The target is a type II toxin-antitoxin system toxin of the RelE/ParE family, from Flavobacteriaceae.

Target sequence: MVKLQVVWSDNSLFQLKDSLEYLKEKSPKSAFKVKSALLKTAKDLSKNSETYAFDRFRKDNDGSFRSFEKYSFRVTYQIKDMQVLILRVRHTSREPLED

Starting nanobody, numbered sequentially rather than by an antibody scheme: QVQLQESGGGLVQPGGSLRLSCAASGLISGILIMGWFRQAPGKEREFVAMINVVIDDTDYADSVKGRFTISRDNGKNTVYLQMDSLKPEDTAVYYCAARNYGSGYTGYRLDSFSWGQGTQVTVSS

In silico complex, binder last:
């Protein structure tokens, strides 16, 4: 079974920190739940990185850029050099919605 | 800037233990990573341990795995290095390091960190 190393970019860490601090002001319990879910899903990418759909918001995607969504947060990552590099964490918008 | 204050170094027998502390102050809101490096006389500064203060993920040099444990105070910008089963080869000046947001992804590049003044650890029988 091949495992990839999951690495968080500084940009993604800052975005996660900022997003969780905002959510914690509203609900500490929700912030803990969201953090746990995002971290678990990201950690599982070591074994299932190709499970999620291509990142449709990246115009030059050769199939290495993918994203997952949990609790209205979208996490974008790249699969490269036996690594999963987490690039962005952003709150999803319902505009644009899926057609 | 970030200022780092180490404490807890000293002289200890082989097989003994020490706990190092590092407190961060100043411009600390952007700190993403804190950790420890060490430098023995005549050698390059080498990675020992780090903790990602956002996700609490840790990493260790192979030479210290199972003997050293990095941790931090929740809600504070203080990290600790618990050093157990110390060996003479662990003798070095230990430096606290912190990396702020804005440096990009650099792994363990020495020029991406702010540094403390260092604390001496000596393991001698």
């Amino acid at each position: 079974m091949v495992k990839l190393q999951v690495v968080w970019s500084d940009n993604s860490l800052f975005q996660l920190k900022d997003s969780l601090e905002y959510l914690k002001e509203k609900s500490p319990k929700s912030a803990f739940k969201v953090k746990s879910a995002l971290l678990k899903t990201a950690k599982d990418l070591s074994k299932n990185s190709e499970t999620y759909a291509f990142d449709r918001f990246r115009k030059d995607n050769d199939g290495s850029f993918r994203s997952f969504e949990k609790y209205s947060f979208r996490v974008t990552y790249q699969i490269k050099d036996m690594q999963v590099l987490i690039l962005r964490v952003r709150h999803t918008s319902r505009e644009p919605l899926e057609d | 800037q970030v200022q780092l204050q180490e404490s807890g170094g000293g002289l200890v027998q082989p097989g003994g233990s020490l706990r190092l502390s590092c407190a961060a102050s100043g411009l600390i809101s952007g700190i993403l990573i804190m950790g420890w490096f060490r430098q023995a006389p005549g050698k390059e500064r080498e990675f020992v341990a780090m903790i990602n203060v956002v996700i609490d993920d840790t990493d260790y040099a192979d030479s210290v795995k199972g003997r050293f444990t990095i941790s931090r105070d929740n809600g504070k910008n203080t990290v600790y290095l618990q050093m157990d089963s110390l060996k003479p080869e662990d003798t070095a000046v230990y430096y606290c390091a912190a990396r702020n947001y804005g440096s990009g992804y650099t792994g363990y590049r020495l020029d991406s960190f702010s540094w403390g003044q260092g604390t001496q650890v000596t393991v001698s029988s």

Every structure and outcome below is a computed prediction, not a laboratory measurement.

Trial 1. In the binder's CDR3, neither G104 nor Y105 keeps a steady contact with the target. What does G104D/Y105V do?

Prediction: Computed binding stays about level, and the starting design is kept. D104 remains out of contact, while V105 settles against the target's S9 and D10 with no evident benefit.

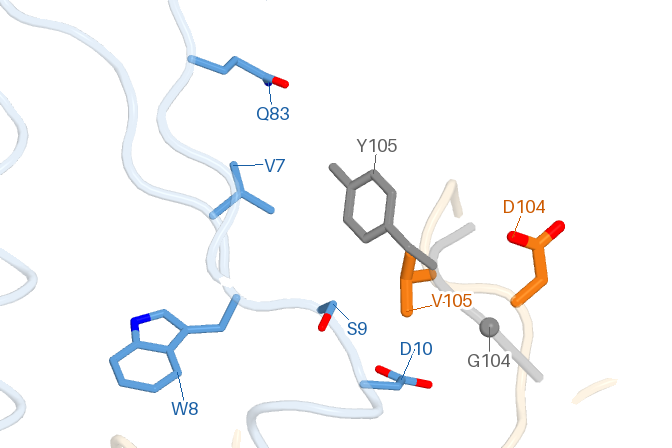
G104D/Y105V near target V7, W8, S9, D10 and Q83, with old side chains gray, new ones orange and target residues blue. The close-ups each come from a single predicted structure, whose polar contacts are dashed; the discussion ignores those that don't recur across predictions.

Trial 2. The binder's Y101, in CDR3, lies against target D10, N11 and F14 and hydrogen-bonds to N11, while S103 only grazes D10. How does Y101I/S103Y fare?

Prediction: It comes out behind in the prediction and is dropped. The variant has no reliable docked position. Isoleucine may be a poor replacement for a broad ring, or tyrosine may crowd position 103; the trial cannot separate the two.

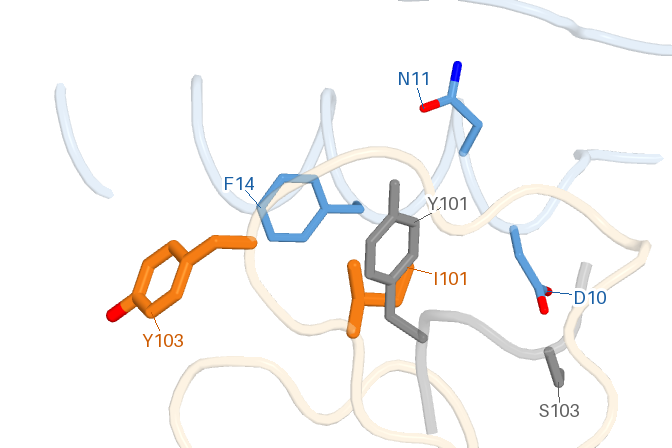
Y101I/S103Y beside target D10, N11 and F14.

Trial 3. The binder's S29, in CDR1, makes a backbone hydrogen bond to target K17. What follows from S29L?

Prediction: Computed binding hardly moves, so serine stays. L29 makes the same bond, which fits an interaction that relies on the main chain more than the side chain.

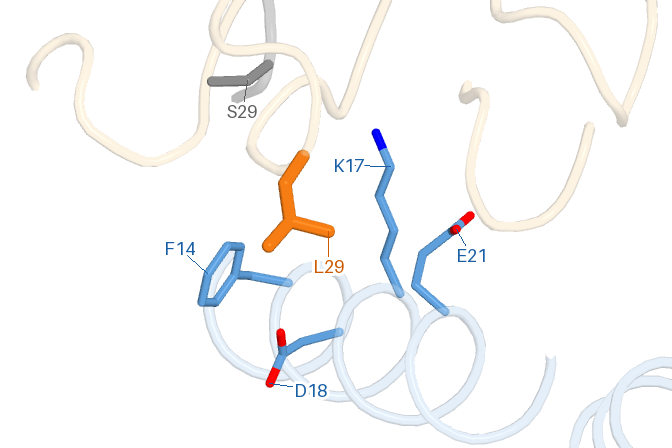
S29L with target F14, K17, D18 and E21.

Trial 4. The binder's I28 and G30, both in CDR1, have no lasting contact with the target. What is the effect of I28T/G30S?

Prediction: The pair is predicted to boost binding and becomes the best design so far. T28 brushes the target's K17, and S30 rests against its F14. Small polar side chains may suit this edge of the interface, and replacing glycine may steady the loop, but neither substitution can be credited alone.

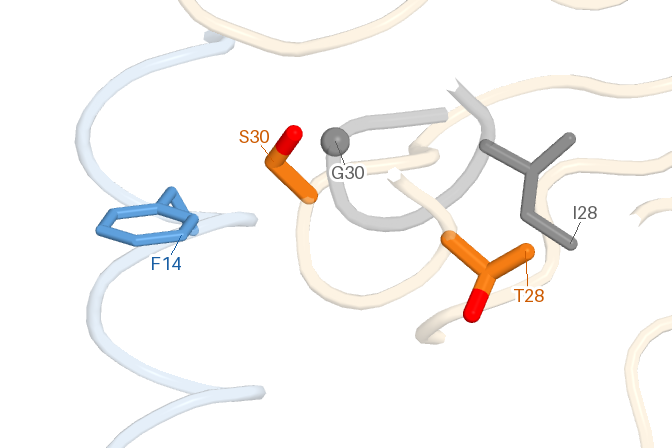
I28T/G30S with target F14.

Trial 5. The binder's L32, in CDR1, sits against target D10, L13 and F14, and its N52, in CDR2, touches L13. How does L32F/N52V compare with the best design so far?

Prediction: Computed binding goes down sharply, and both substitutions are discarded. No convincing arrangement of the complex emerges. Both positions meet L13 on a target helix, where a larger ring or a branched, nonpolar replacement for asparagine could upset a close fit.

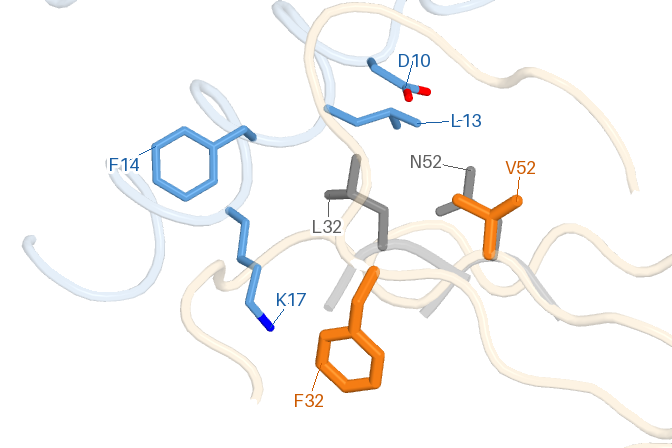
L32F/N52V overlaid on the earlier design's pose, with target D10, L13, F14 and K17.

Trial 6. The binder's L32 contacts target D10, L13 and F14, and its R99, in CDR3, forms a salt bridge with D10. What happens with L32W/R99Y?

Prediction: This variant falls far behind in the prediction and is set aside. Its placement on the target is too uncertain to read contacts from. Tyrosine cannot supply the positive charge that paired with D10, and tryptophan may be too bulky at 32. Either could be responsible.

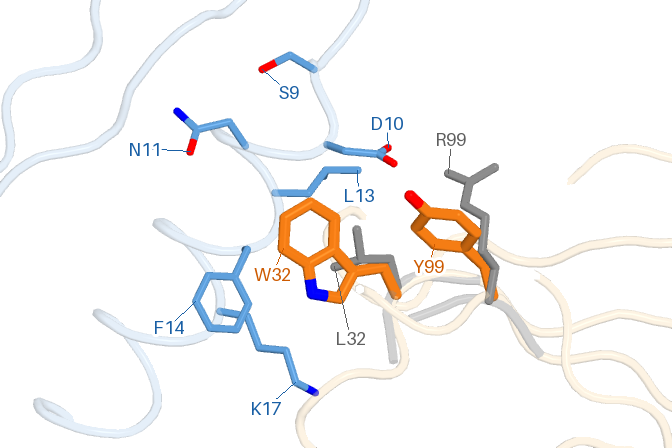
L32W/R99Y superimposed on the earlier design's pose, with target S9, D10, N11, L13, F14 and K17.

Trial 7. The binder's I33, in CDR1, makes no consistent contact with the target. What does I33F change?

Prediction: Computed binding goes up, and F33 joins T28 and S30 in the best design so far. The ring reaches the target's L13, and the binder's T28 gains a backbone hydrogen bond to target K17. Phenylalanine probably fills hydrophobic space that isoleucine left open and may help seat the rest of CDR1.

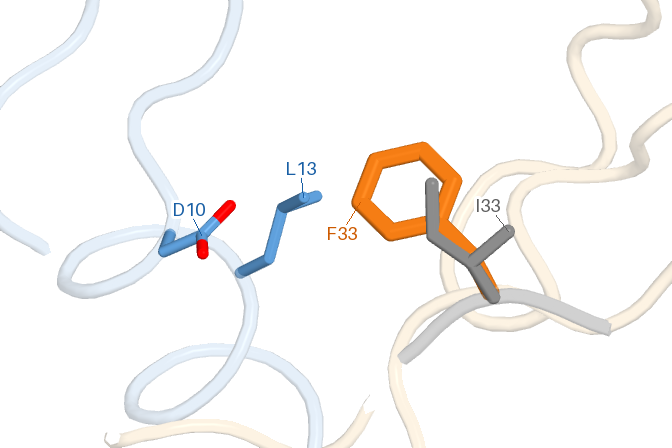
I33F beside target D10 and L13.

Trial 8. The binder's Y101 covers target D10, N11 and F14, with a hydrogen bond to N11. How does Y101L perform?

Prediction: Leucine is predicted to diminish binding, so tyrosine remains. L101 still touches D10 and F14 but loses N11 altogether, and the bond from binder T28 to target K17 disappears. Hydrophobicity alone seems insufficient here, perhaps because leucine lacks the reach and flat face of a ring.

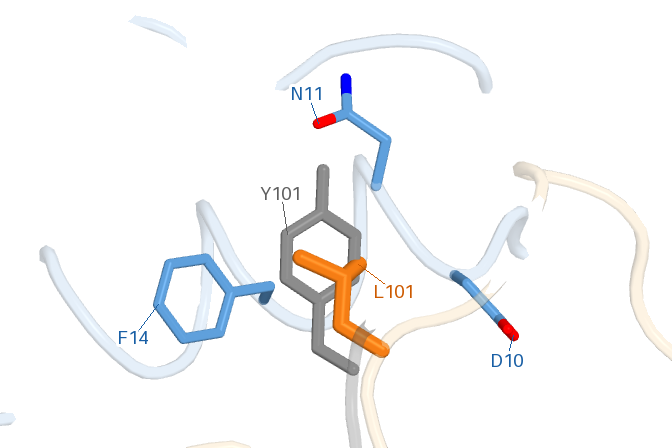
Y101L with target D10, N11 and F14.

Trial 9. The binder's S30 touches target F14, and its I55, in CDR2, nestles against target W8 and L39. What comes of S30N/I55E?

Prediction: Computed binding drops steeply, and the pair is rejected. The model finds no dependable way to dock it. A charged glutamate facing the nonpolar W8 and L39 is the likelier cause, since burying an unpaired charge is costly, though S30N may contribute.

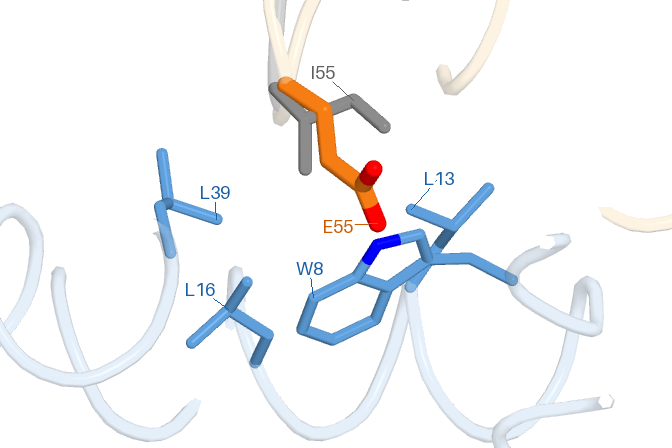
I55E placed on the earlier design's pose, with target W8, L13, L16 and L39.

Trial 10. The binder's Y101 rests on target D10, N11 and F14 and hydrogen-bonds to N11. What is the result of Y101F?

Prediction: The two come out about even in the prediction, and Y101 is retained. F101 keeps the packing against D10, N11 and F14 without the hydrogen bond. Together with the leucine result, this suggests that the ring matters more than its hydroxyl.

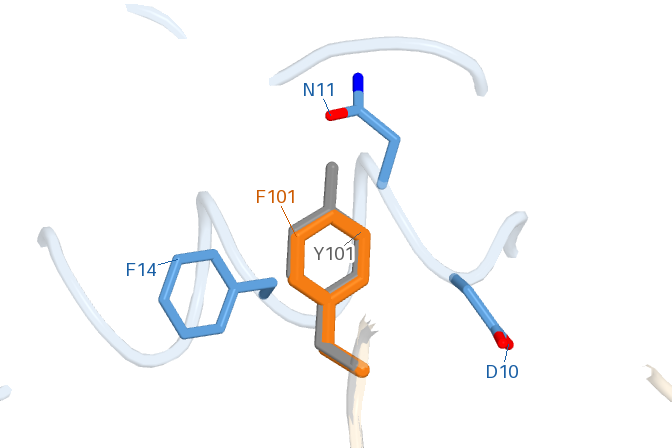
Y101F next to target D10, N11 and F14.

Trial 11. The binder's V53, in CDR2, makes only glancing contact with target K17. What does V53M do?

Prediction: Computed binding is essentially unchanged, and valine is kept. M53 has no steady partner on the target. The binder also loses the backbone bonds from T28 and I31 to target K17, and the contact of S30 with target F14. The contacts do not explain why the outcome holds level.

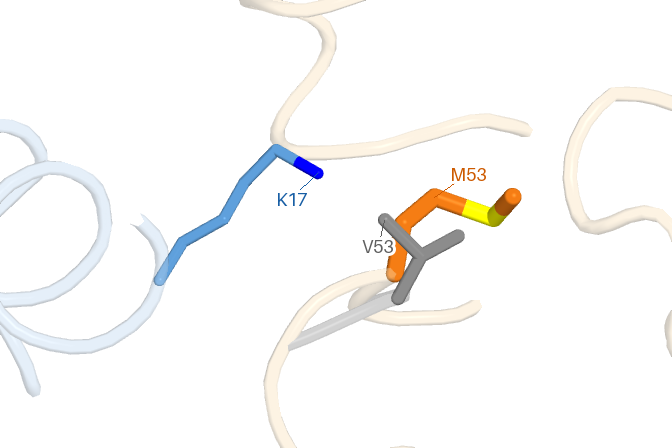
V53M near target K17.

Trial 12. The binder's Y101 packs against target D10, N11 and F14 and bonds to N11, whereas S112, further along CDR3, has no regular target contact. How does Y101F/S112P fare?

Prediction: The combination is predicted to diminish binding and is not carried forward. F101 packs as it did in trial 10, and P112 stays off the target. Because Y101F alone made little difference in the same design, the loss points to S112P. Proline restricts the backbone and may distort CDR3 from a distance.

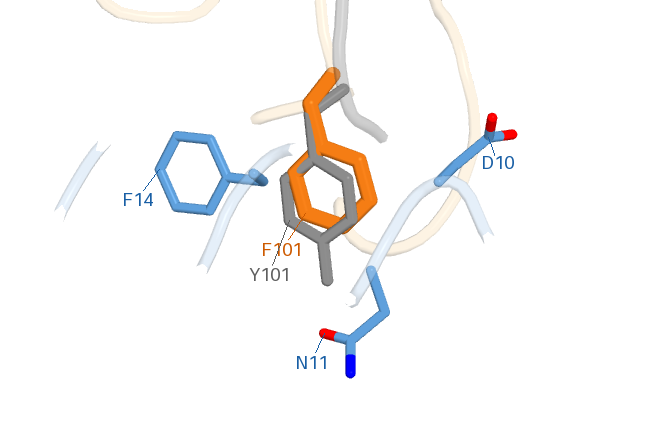
Y101F with target D10, N11 and F14.

Trial 13. The binder's S29 bonds through its backbone to target K17, and its Y105 now lightly touches target D10. What follows from S29K/Y105K?

Prediction: This pair comes out ahead in the prediction, and both lysines enter the best design so far. K29 keeps the backbone bond and K105 still only skims D10, so the contacts offer no explanation. Longer-range attraction to acidic target residues such as D10 and D18 is one possibility, and the share of each lysine is unknown.

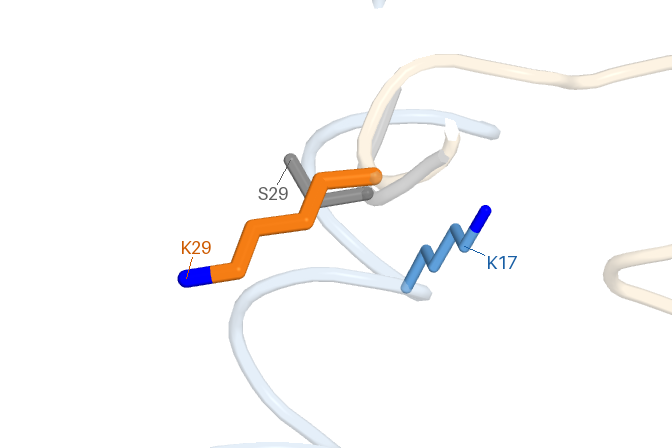
S29K beside target K17.

Trial 14. The binder's K29 has a backbone hydrogen bond to target K17, and its Y101 lies over target D10, N11 and F14, bonding to N11. What is the effect of K29Y/Y101M?

Prediction: Computed binding goes down, and neither substitution is kept. Y29 packs against target F14 and K17 and hydrogen-bonds to D18, while M101 keeps tyrosine's neighbors but not its bond to N11. The backbone bonds from binder positions 28, 29 and 31 to K17 vanish, as does the contact of binder L32 with F14. The new tyrosine may pull CDR1 out of place, or the missing ring at 101 may be the cost.

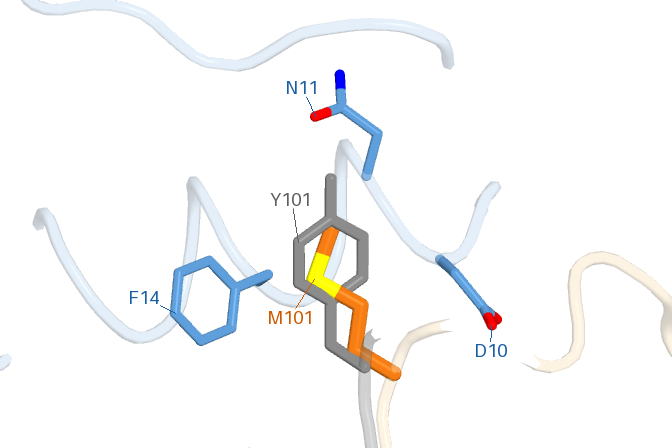
Y101M with target D10, N11 and F14.

Trial 15. The binder's N52 contacts target L13, and its R99 is salt-bridged to target D10. What happens with N52Y/R99H?

Prediction: The pair is predicted to diminish binding greatly and is discarded. Y52 still meets L13, and H99 touches and hydrogen-bonds to D10, but the salt bridge is gone. Binder F33 also leaves L13, and binder T28 and I31 lose their bonds to target K17. Histidine, shorter and mostly uncharged, is probably a weak stand-in for arginine, and Y52 may crowd F33.

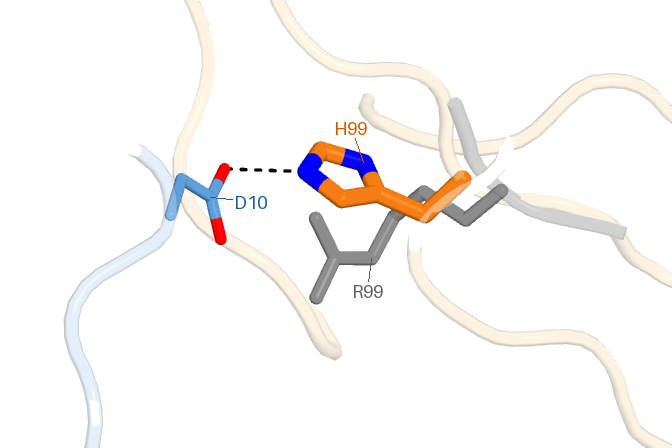
R99H beside target D10.

Trial 16. The binder's Y101 spans target D10, N11 and F14 and hydrogen-bonds to N11. How does Y101G compare?

Prediction: Glycine lands far behind in the prediction, so Y101 stays. G101 scarcely reaches D10 and F14, and binder T28 loses its bond to target K17. Removing the side chain likely leaves this face of the helix uncovered and loosens CDR3.

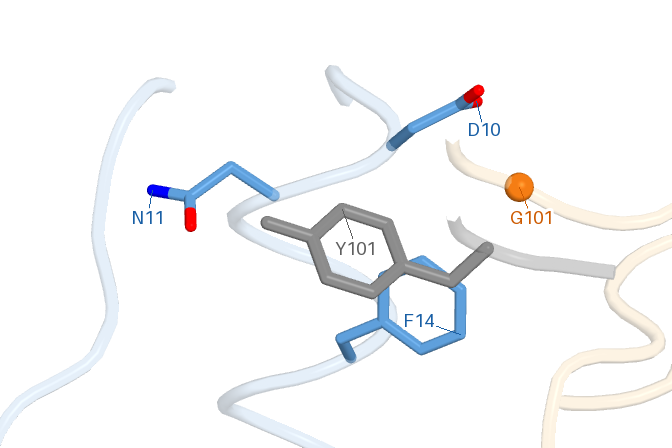
Y101G with target D10, N11 and F14.

Trial 17. The binder's F33 presses on target L13, and its I55 on target W8, L13 and L39. What does F33P/I55Y do?

Prediction: Computed binding goes down by a wide margin, and the variant is dropped. It cannot be placed on the target with any confidence. Proline removes the ring that helped in trial 7 and may bend the backbone, while tyrosine may be too large or polar for the site I55 fills.

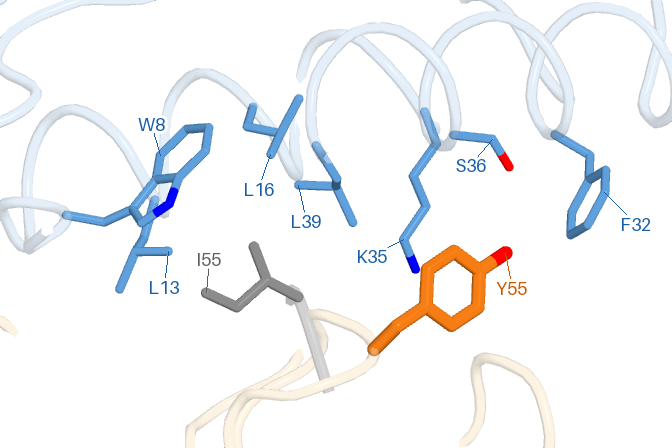
I55Y mapped onto the earlier design's pose, with target W8, L13, L16, F32, K35, S36 and L39.

The best design overall comes from trial 13 and carries I28T/S29K/G30S/I33F/Y105K. It finishes far ahead of the start in the prediction, although its modelled interface is only moderately confident.

Final sequence: QVQLQESGGGLVQPGGSLRLSCAASGLTKSILFMGWFRQAPGKEREFVAMINVVIDDTDYADSVKGRFTISRDNGKNTVYLQMDSLKPEDTAVYYCAARNYGSGKTGYRLDSFSWGQGTQVTVSS

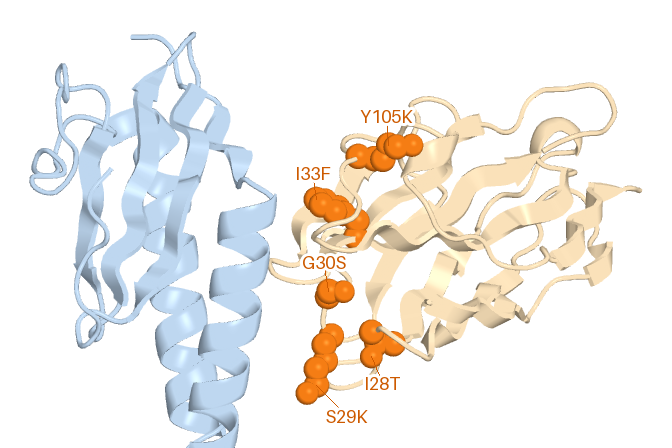
The whole final complex, with the target pale blue, the binder pale orange and side chains that differ from the start as orange spheres.

The predictions favor a binder that covers the target helix running from D10 to K17, with hydrophobic packing centered on L13. Binder L32, F33, N52, V54 and I55 surround that leucine. V54 also reaches target L16 and K17, and I55 reaches target W8 and L39. An aromatic ring is favored at 33. Leucine at 32, asparagine at 52 and isoleucine at 55 look worth preserving, though their replacements were only tried in pairs.

Over target D10, N11 and F14, the predictions favor tyrosine or phenylalanine at binder position 101, with arginine at 99 to pair with D10. Target K17 is held by the backbone of binder residues 28, 29 and 31, and this edge of CDR1 accepts polar side chains. Target K35 takes a backbone hydrogen bond from binder V54 and a salt bridge from D56, but also lies near the like-charged framework residue R72, which no trial altered. Lysines at binder positions 29 and 105 are favored as a pair.

The predictions argue against losing the ring at 101 and against proline at 112. With less certainty about the individual substitutions, they also disfavor aromatic bulk at 32, 52 or 55, a negative charge at 55, proline at 33 and giving up the positive charge at 99.